The target was a rhodanese domain-containing protein from Streptosporangiales.

Target sequence: MTPGQARAVAEEFFNGVRPLTQALEVVVYGFKDGYVAWGREPGPEDPFTPPDIAGSGCIVIDGATGAIAIRPLLSPETVAAQWPG

Starting nanobody, numbered sequentially: QVQLVESGGGLVQAGGSLRLSCAASGSSFIISGMGWYRQAPGKERELVAAIGFFGNTNYADSVKGRFTISRDNAKNTVYLQMNSLKPEDTAVYYCNFRVFRSRGGIVVGRHYWGKGTPVTVSS

Computed backbone of the complex, before any changes:
């Protein structure tokens, strides 16, 4: 799975029911076995407001299979290090 | 296959309230997003409200402040609380789920639609 394919999957997951004008910003982090992805509200004009904490979570996309798993919203390095567990 | 069943529609006077619900049958899938669309006679289907897996919401401008979308992930159910209803809200309301399945490959989510539930708001 390429980074571009992973981004497309994540965009569909987080934004597939949202209008383009209200799409979340999708962030994708690549690691050895796949990708960690999460969504956040665009336009971080207030750097001291952590809007992504409420209702938080991320997905992991398995690089070999394309399978999606739901994980807690932690640093992508931590999520990747615990994968697949 | 995923099948969606809407309920809660009907006839109500202007200023009244209705609560729509839509449940997906089955398990072993991830519903990444849920939403409500509506279609009045002679008009195109339009988004009313949407809610993501983690609770992020958006609403059409015409319903902001009057309608509230929510979801219950344990029951695979989406709700639409419709308050301060107006005759202009008269339409058939459709739920829409974006469902992800992954079996041996890249899987893009699929849209599933309910059969529709009529809502009539009389003046």
């Amino acid at each position: 799975m390429t980074p571009g394919q992973a981004r497309a999957v994540a965009e569909e997951f987080f934004n597939g029911v949202r209008p383009l004008t209200q799409a979340l910003e999708v962030v994708v982090y690549g690691f050895k076995d796949g990708y960690v992805a999460w969504g956040r509200e665009p336009g971080p004009e207030d750097p001291f407001t952590p809007p992504d904490i409420a209702g938080s979570g991320c997905i992991v996309i398995d690089g070999a299979t394309g399978a999606i798993a739901i994980r807690p919203l932690l640093s992508p390095e931590t999520v990747a290090a615990q994968w697949p567990g | 296959q995923v099948q969606l069943v809407e309920s809660g529609g009907g006839l109500v006077q202007a200023g009244g309230s209705l609560r729509l619900s839509c449940a997906a049958s089955g398990s072993s899938f991830i519903i990444s997003g849920m939403g409500w669309y509506r279609q009045a006679p002679g008009k195109e289907r339009e988004l009313v409200a949407a809610i993501g897996f983690f609770g992020n919401t958006n609403y059409a401008d015409s319903v902001k402040g009057r309608f509230t979308i929510s979801r219950d992930n344990a029951k695979n159910t989406v709700y639409l609380q419709m308050n301060s209803l107006k005759p202009e809200d008269t339409a058939v309301y459709y739920c829409n789920f974006r469902v992800f399945r992954s079996r041996g490959g890249i899987v893009v989510g699929r849209h599933y639609w309910g059969k529709g539930t009529p809502v009539t708001v009389s003046s």

All structures and outcomes were computational predictions, and none was confirmed by experiment.

## Mutant 1

The starting nanobody received p.Ile31Val in CDR1 and p.Ile106Tyr in CDR3. Ile31 had no stable contact, while Ile106 lay against target Gln5. Predicted binding was improved, making this the running best. Val31 remained unengaged and Tyr106 only grazed target Gln5, Thr65 and Gly66, so the contacts did not explain the gain.

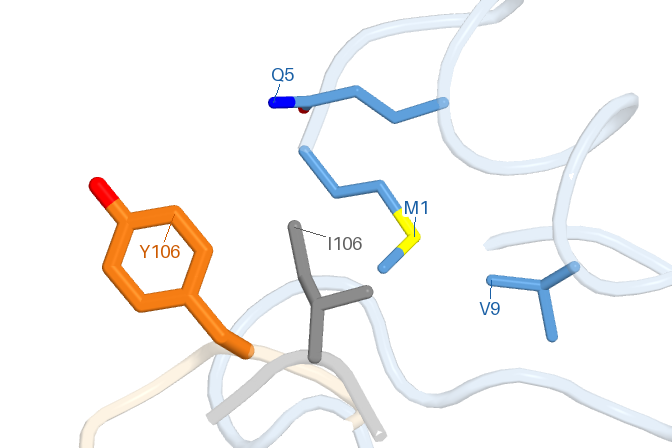
Substitution p.Ile106Tyr, with the old side chain gray, the new one orange, and target Met1, Gln5 and Val9 blue. The close-ups each come from a single predicted structure, whose polar contacts are dashed; only those that persist from model to model count as bonds in the text.

## Mutant 2

Substitutions p.Asn56Glu (CDR2) and p.Val107Thr (CDR3) replaced an asparagine touching target Arg18 and a valine touching target Val9 and Gly66. Predicted affinity fell, and neither was kept. Glu56 met target Leu24, while Thr107 contacted target Ile68 and hydrogen-bonded to the Gly66 backbone. Binder Arg98 lost its hydrogen bond to the target Gly16 backbone, which may have outweighed these additions.

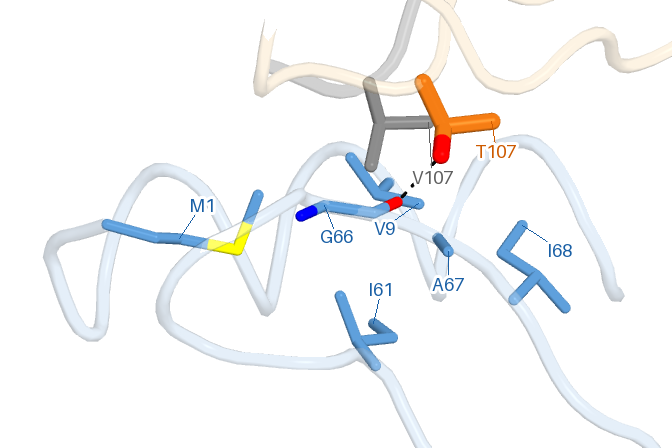
Substitution p.Val107Thr beside target Val9, Gly66 and Ile68.

## Mutant 3

This mutant combined p.Ile51Glu in CDR2 with p.Val107Ile. Ile51 had skimmed target Val17, and Val107 had rested against target Val9 and Gly66. Predicted binding was reduced, so mutant 1 stood. Ile107 additionally reached target Met1 and Ile68, while Glu51 remained marginal. Placing a charge at a position that usually faces the nanobody core was a possible cost.

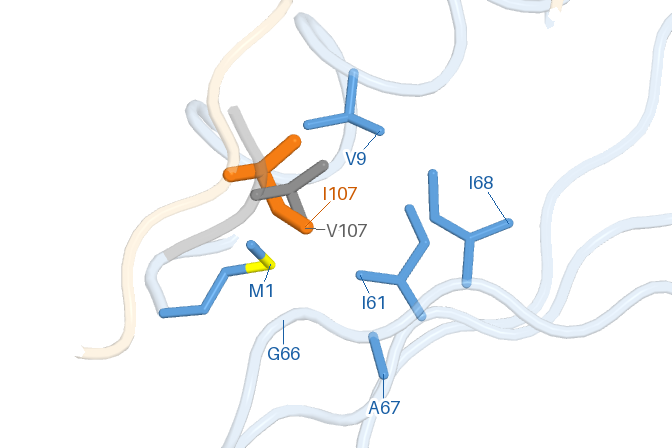
Substitution p.Val107Ile with target Met1, Val9, Gly66 and Ile68.

## Mutant 4

Before p.Ser32Asn and p.Asn56Asp, CDR1 Ser32 adjoined Phe13 in a target helix, and Asn56 adjoined target Arg18. Predicted affinity fell sharply, and the pair was discarded. The binder could not be placed reliably, leaving its contacts unknown. Crowding of target Phe13 by the larger asparagine was one possibility.

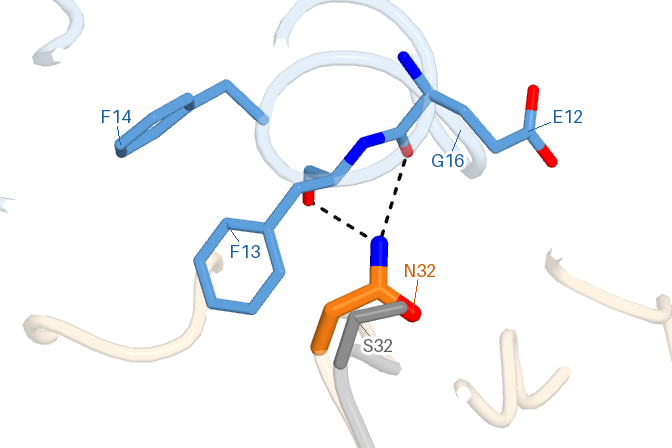
Substitution p.Ser32Asn near target Glu12, Phe13 and Phe14.

## Mutant 5

Both p.Gly105Tyr and p.His111Lys lay in CDR3, where Gly105 brushed target Ala64 to Gly66 and His111 brushed target Glu12. The pair reduced predicted binding and was dropped. Tyr105 found no stable partner, and Lys111 scarcely reached target Gly16. Binder Asn56 and Phe100 lost contact with target Arg18 and Val9, respectively, perhaps because replacing a flexible glycine shifted the fit.

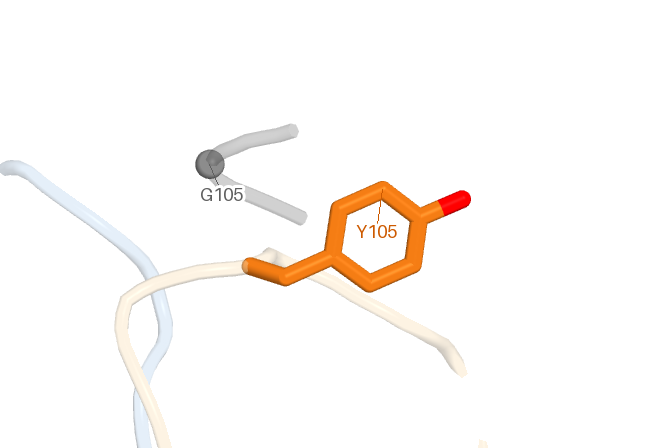
Substitution p.Gly105Tyr, with the old binder overlaid on the new pose and no target residue near enough to draw.

## Mutant 6

Here p.Phe53Arg accompanied p.Val107Thr. CDR2 Phe53 had leaned on target Phe13 and Ile70, and Val107 on target Val9 and Gly66. Predicted binding was greatly reduced, and neither was retained. No reliable arrangement emerged. Arginine was probably a poor substitute for an aromatic ring on this hydrophobic patch, although its effect was not isolated.

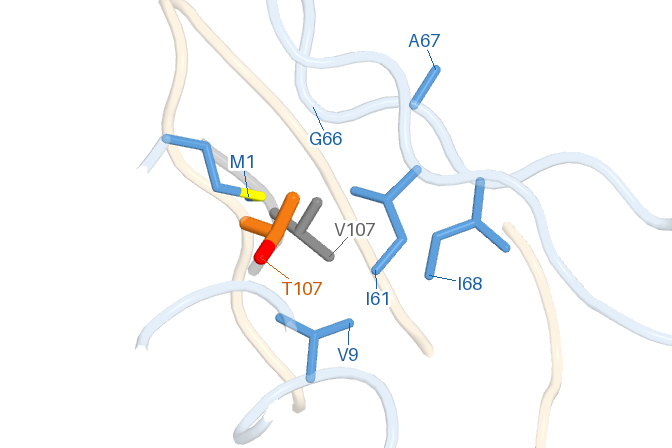
Substitution p.Val107Thr, overlaid on the earlier pose, with target Val9, Gly66 and Ile68.

## Mutant 7

Substitutions p.Asn58Tyr and p.Phe100Asp altered a CDR2 contact with target Pro19 and a CDR3 ring nestled among target Val9, Glu12, Phe13 and Ile68. A steep fall in predicted affinity left mutant 1 in place. The pose was too uncertain to interpret, but aspartate plausibly sacrificed hydrophobic burial and repelled target Glu12.

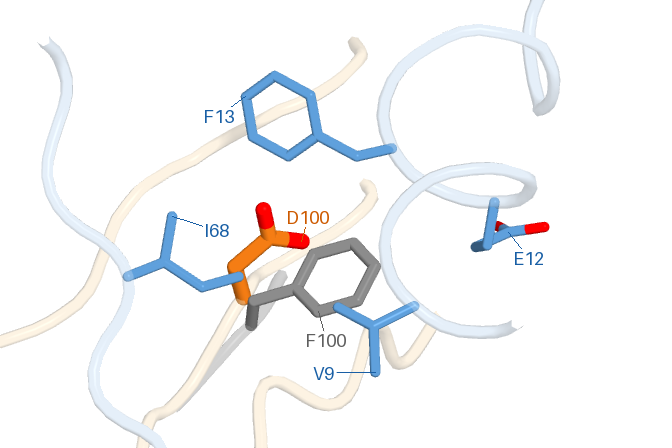
Substitution p.Phe100Asp, overlaid on the earlier pose, with target Val9, Glu12, Phe13 and Ile68.

## Mutant 8

This mutant carried p.Asn56Gly and p.Gly109Leu. Asn56 had contacted target Arg18, whereas CDR3 Gly109 had no consistent partner. Predicted affinity rose, and it became the running best. Gly56 only grazed target Val17 and Arg18, Leu109 settled against target Glu12, and binder Asn58 gained a hydrogen bond to the target Val17 backbone. Leucine's added surface, glycine's flexibility, or both may have helped.

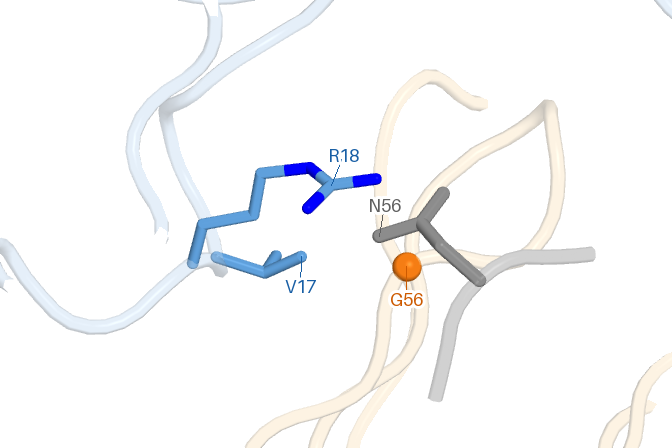
Substitution p.Asn56Gly beside target Val17 and Arg18.

## Mutant 9

In CDR2, p.Gly56Arg and p.Asn58Trp replaced the glycine skimming target Val17 and Arg18 and the asparagine engaging target Val17 and Pro19. Predicted binding was reduced, so mutant 8 stood. Arg56 formed a salt bridge with target Glu41 but approached the positive target Arg18. Trp58 contacted target Pro19 and hydrogen-bonded to Gln22 instead of Val17. Repulsion or the lost backbone bond could have been responsible.

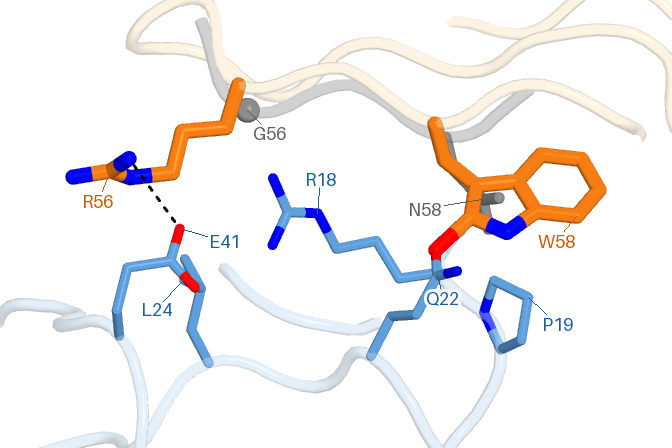
Substitutions p.Gly56Arg and p.Asn58Trp, with the old binder overlaid on the new pose, near target Arg18, Pro19, Gln22 and Glu41.

## Mutant 10

Substitutions p.Gly33Leu (CDR1) and p.Ser102Asp (CDR3) changed residues lightly touching target Val17 and target Thr65 to Ala67, respectively. Predicted affinity fell markedly, and both were discarded. Leu33 pressed against target Gly16 and Val17, and Asp102 against target Ala67. Binder Ala50, Asn58 and Arg98 lost interactions along the target's Gly16 to Pro19 loop, suggesting that leucine wedged the partners apart.

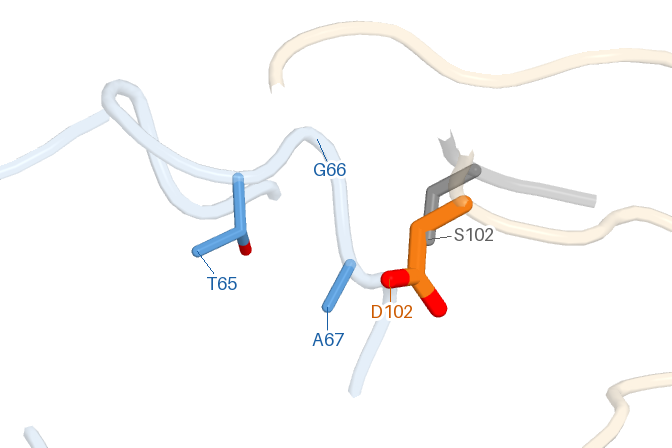
Substitution p.Ser102Asp with target Thr65, Gly66 and Ala67.

## Mutant 11

The residues replaced by p.Gly33Arg and p.Ile51Phe had both grazed target Val17. Predicted binding was strongly reduced, and the running best held. Arg33 lay against that valine, while Phe51 stayed peripheral. The loop interactions lost in mutant 10 disappeared again, consistent with crowding at binder position 33.

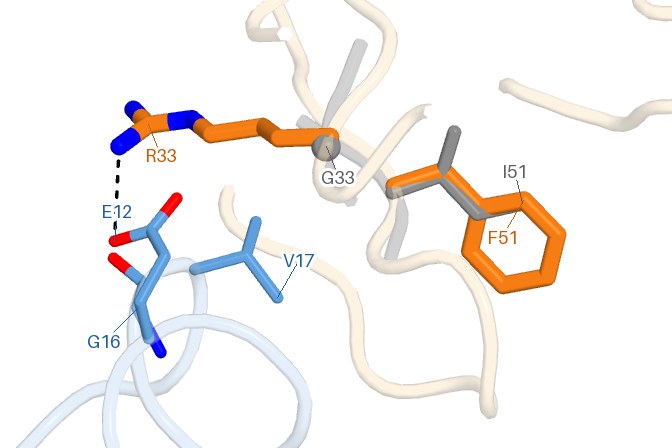
Substitutions p.Gly33Arg and p.Ile51Phe near target Glu12, Gly16 and Val17.

## Mutant 12

With p.Arg98Gly and p.Leu109Gly, CDR3 shed two side chains. Arg98 had formed a salt bridge with target Glu12, hydrogen-bonded to the Gly16 backbone and touched Val17; Leu109 had flanked target Glu12. Predicted affinity fell steeply, and neither was kept. Gly98 scarcely reached target Val17, and Gly109 had no stable contact. Losing the arginine's link between target helix and loop probably mattered, though leucine's removal may have contributed.

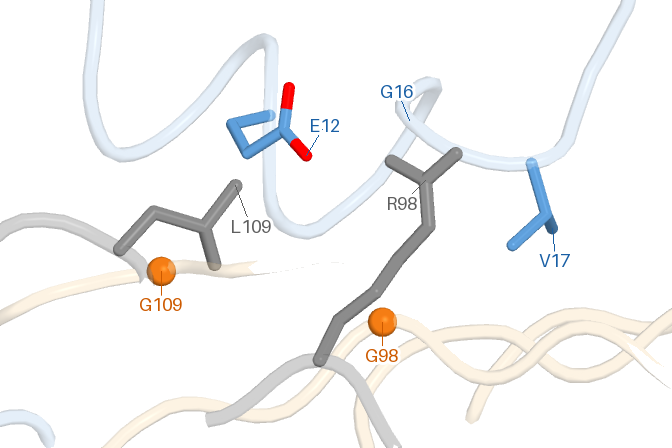
Substitutions p.Arg98Gly and p.Leu109Gly with target Glu12, Gly16 and Val17.

## Mutant 13

Next, p.Gly33Ile was paired with p.Asn58Tyr. Gly33 had brushed target Val17, while Asn58 had hydrogen-bonded to that residue's backbone and touched target Pro19. Predicted binding was reduced, leaving mutant 8 ahead. Ile33 met target Glu12, Gly16 and Val17, and Tyr58 only skimmed the valine. Binder Arg98 lost hold of target Gly16 and Val17, again suggesting competition for space.

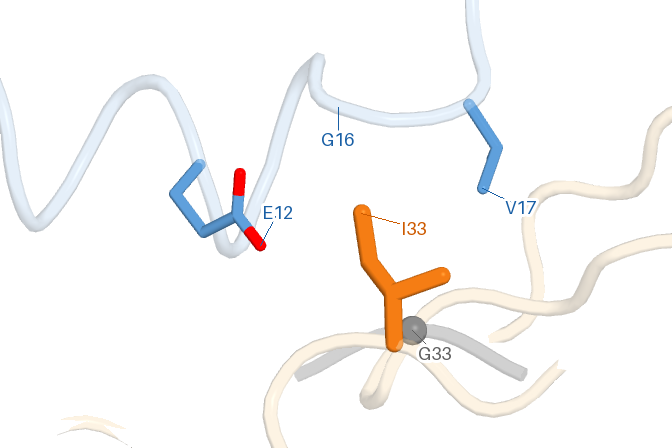
Substitution p.Gly33Ile beside target Glu12, Gly16 and Val17.

## Mutant 14

Substitutions p.Arg103Ser and p.Val107Thr replaced an unengaged CDR3 arginine and the valine against target Val9 and Gly66. Predicted binding was improved, and both entered the running best. Ser103 grazed target Thr65. Thr107 contacted target Val9 and Ile68 and hydrogen-bonded to the Gly66 backbone. Threonine, shaped like valine but bearing a hydroxyl, plausibly suited this partly polar site. However, it also appeared in mutants 2 and 6, so any benefit seemed to depend on the accompanying residues.

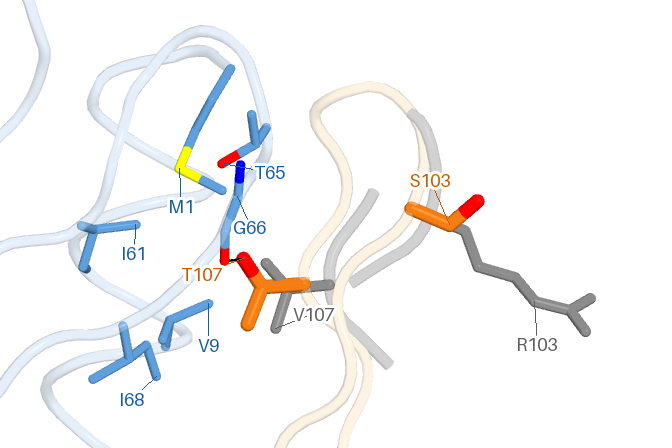
Substitutions p.Arg103Ser and p.Val107Thr with target Val9, Thr65, Gly66 and Ile68.

## Mutant 15

Here p.Gly33Asn and p.Arg98Lys changed the glycine near target Val17 and the arginine engaging target Glu12, Gly16 and Val17. Predicted affinity fell, and the pair was dropped. Asn33 hydrogen-bonded to target Glu12 and touched Val17, but Lys98 made only glancing contact with the glutamate. Positive charge alone apparently did not suffice, whether because lysine is shorter or because asparagine obstructed it.

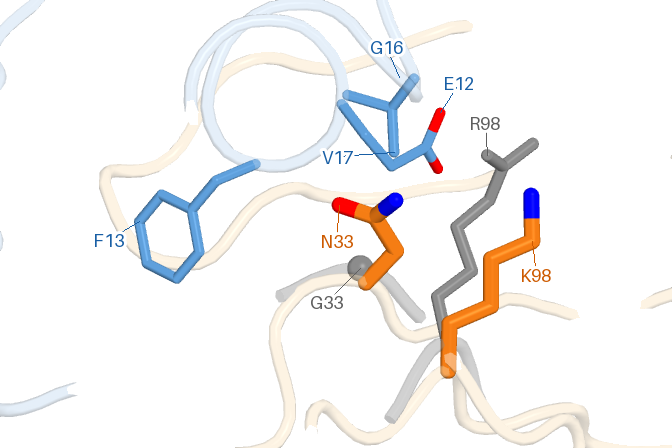
Substitutions p.Gly33Asn and p.Arg98Lys near target Glu12, Gly16 and Val17.

## Mutant 16

Before p.Phe53Gly and p.Ser102Leu, Phe53 covered target Phe13 and Ile70, and Ser102 adjoined target Gly66 and Ala67. Predicted binding was greatly reduced, and neither was adopted. Gly53 only brushed target Phe13, while Leu102 kept serine's partners. Binder Arg98 and Gly105 lost hydrogen bonds to the target backbone. Removing the aromatic ring was a likely cost, possibly compounded by leucine disturbing CDR3.

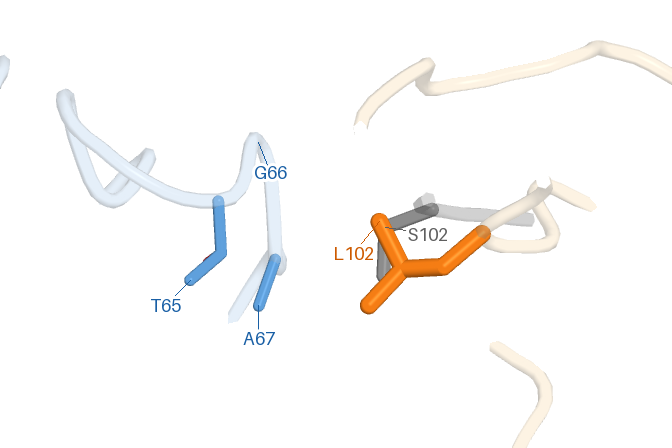
Substitution p.Ser102Leu beside target Thr65, Gly66 and Ala67.

## Final design

Mutant 14 was best overall, with predicted binding greatly improved over the start. It carried p.Ile31Val, p.Asn56Gly, p.Arg103Ser, p.Ile106Tyr, p.Val107Thr and p.Gly109Leu.

Final sequence: QVQLVESGGGLVQAGGSLRLSCAASGSSFIVSGMGWYRQAPGKERELVAAIGFFGGTNYADSVKGRFTISRDNAKNTVYLQMNSLKPEDTAVYYCNFRVFRSSGGYTVLRHYWGKGTPVTVSS

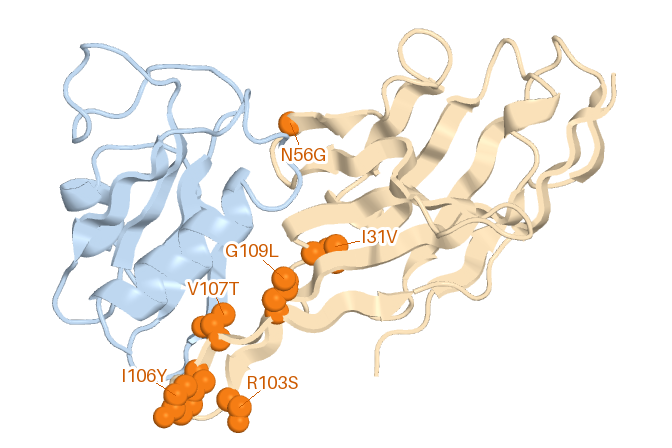
The final complex, with the target pale blue, the binder pale orange and substituted side chains as orange spheres.

Although paired substitutions left individual effects uncertain, the predictions favored aromatic side chains at binder positions 53, 54 and 100, covering the hydrophobic target surface around Phe13, Ile68 and Ile70. They also favored binder Arg98, bridging target Glu12 and Gly16, with binder Leu109 against the same glutamate. Hydrogen bonds to the target backbone completed the interface: binder Asn58 to Val17, binder Gly105 to Ala64 and Thr65, and binder Thr107 to Gly66.

On the binder, the predictions favored glycine at 33, 56 and 105. They disfavored charge at 56, bulky aromatics at 58, shortening Arg98, and exchanging the ring at 53 or 100 for a charged or very small residue.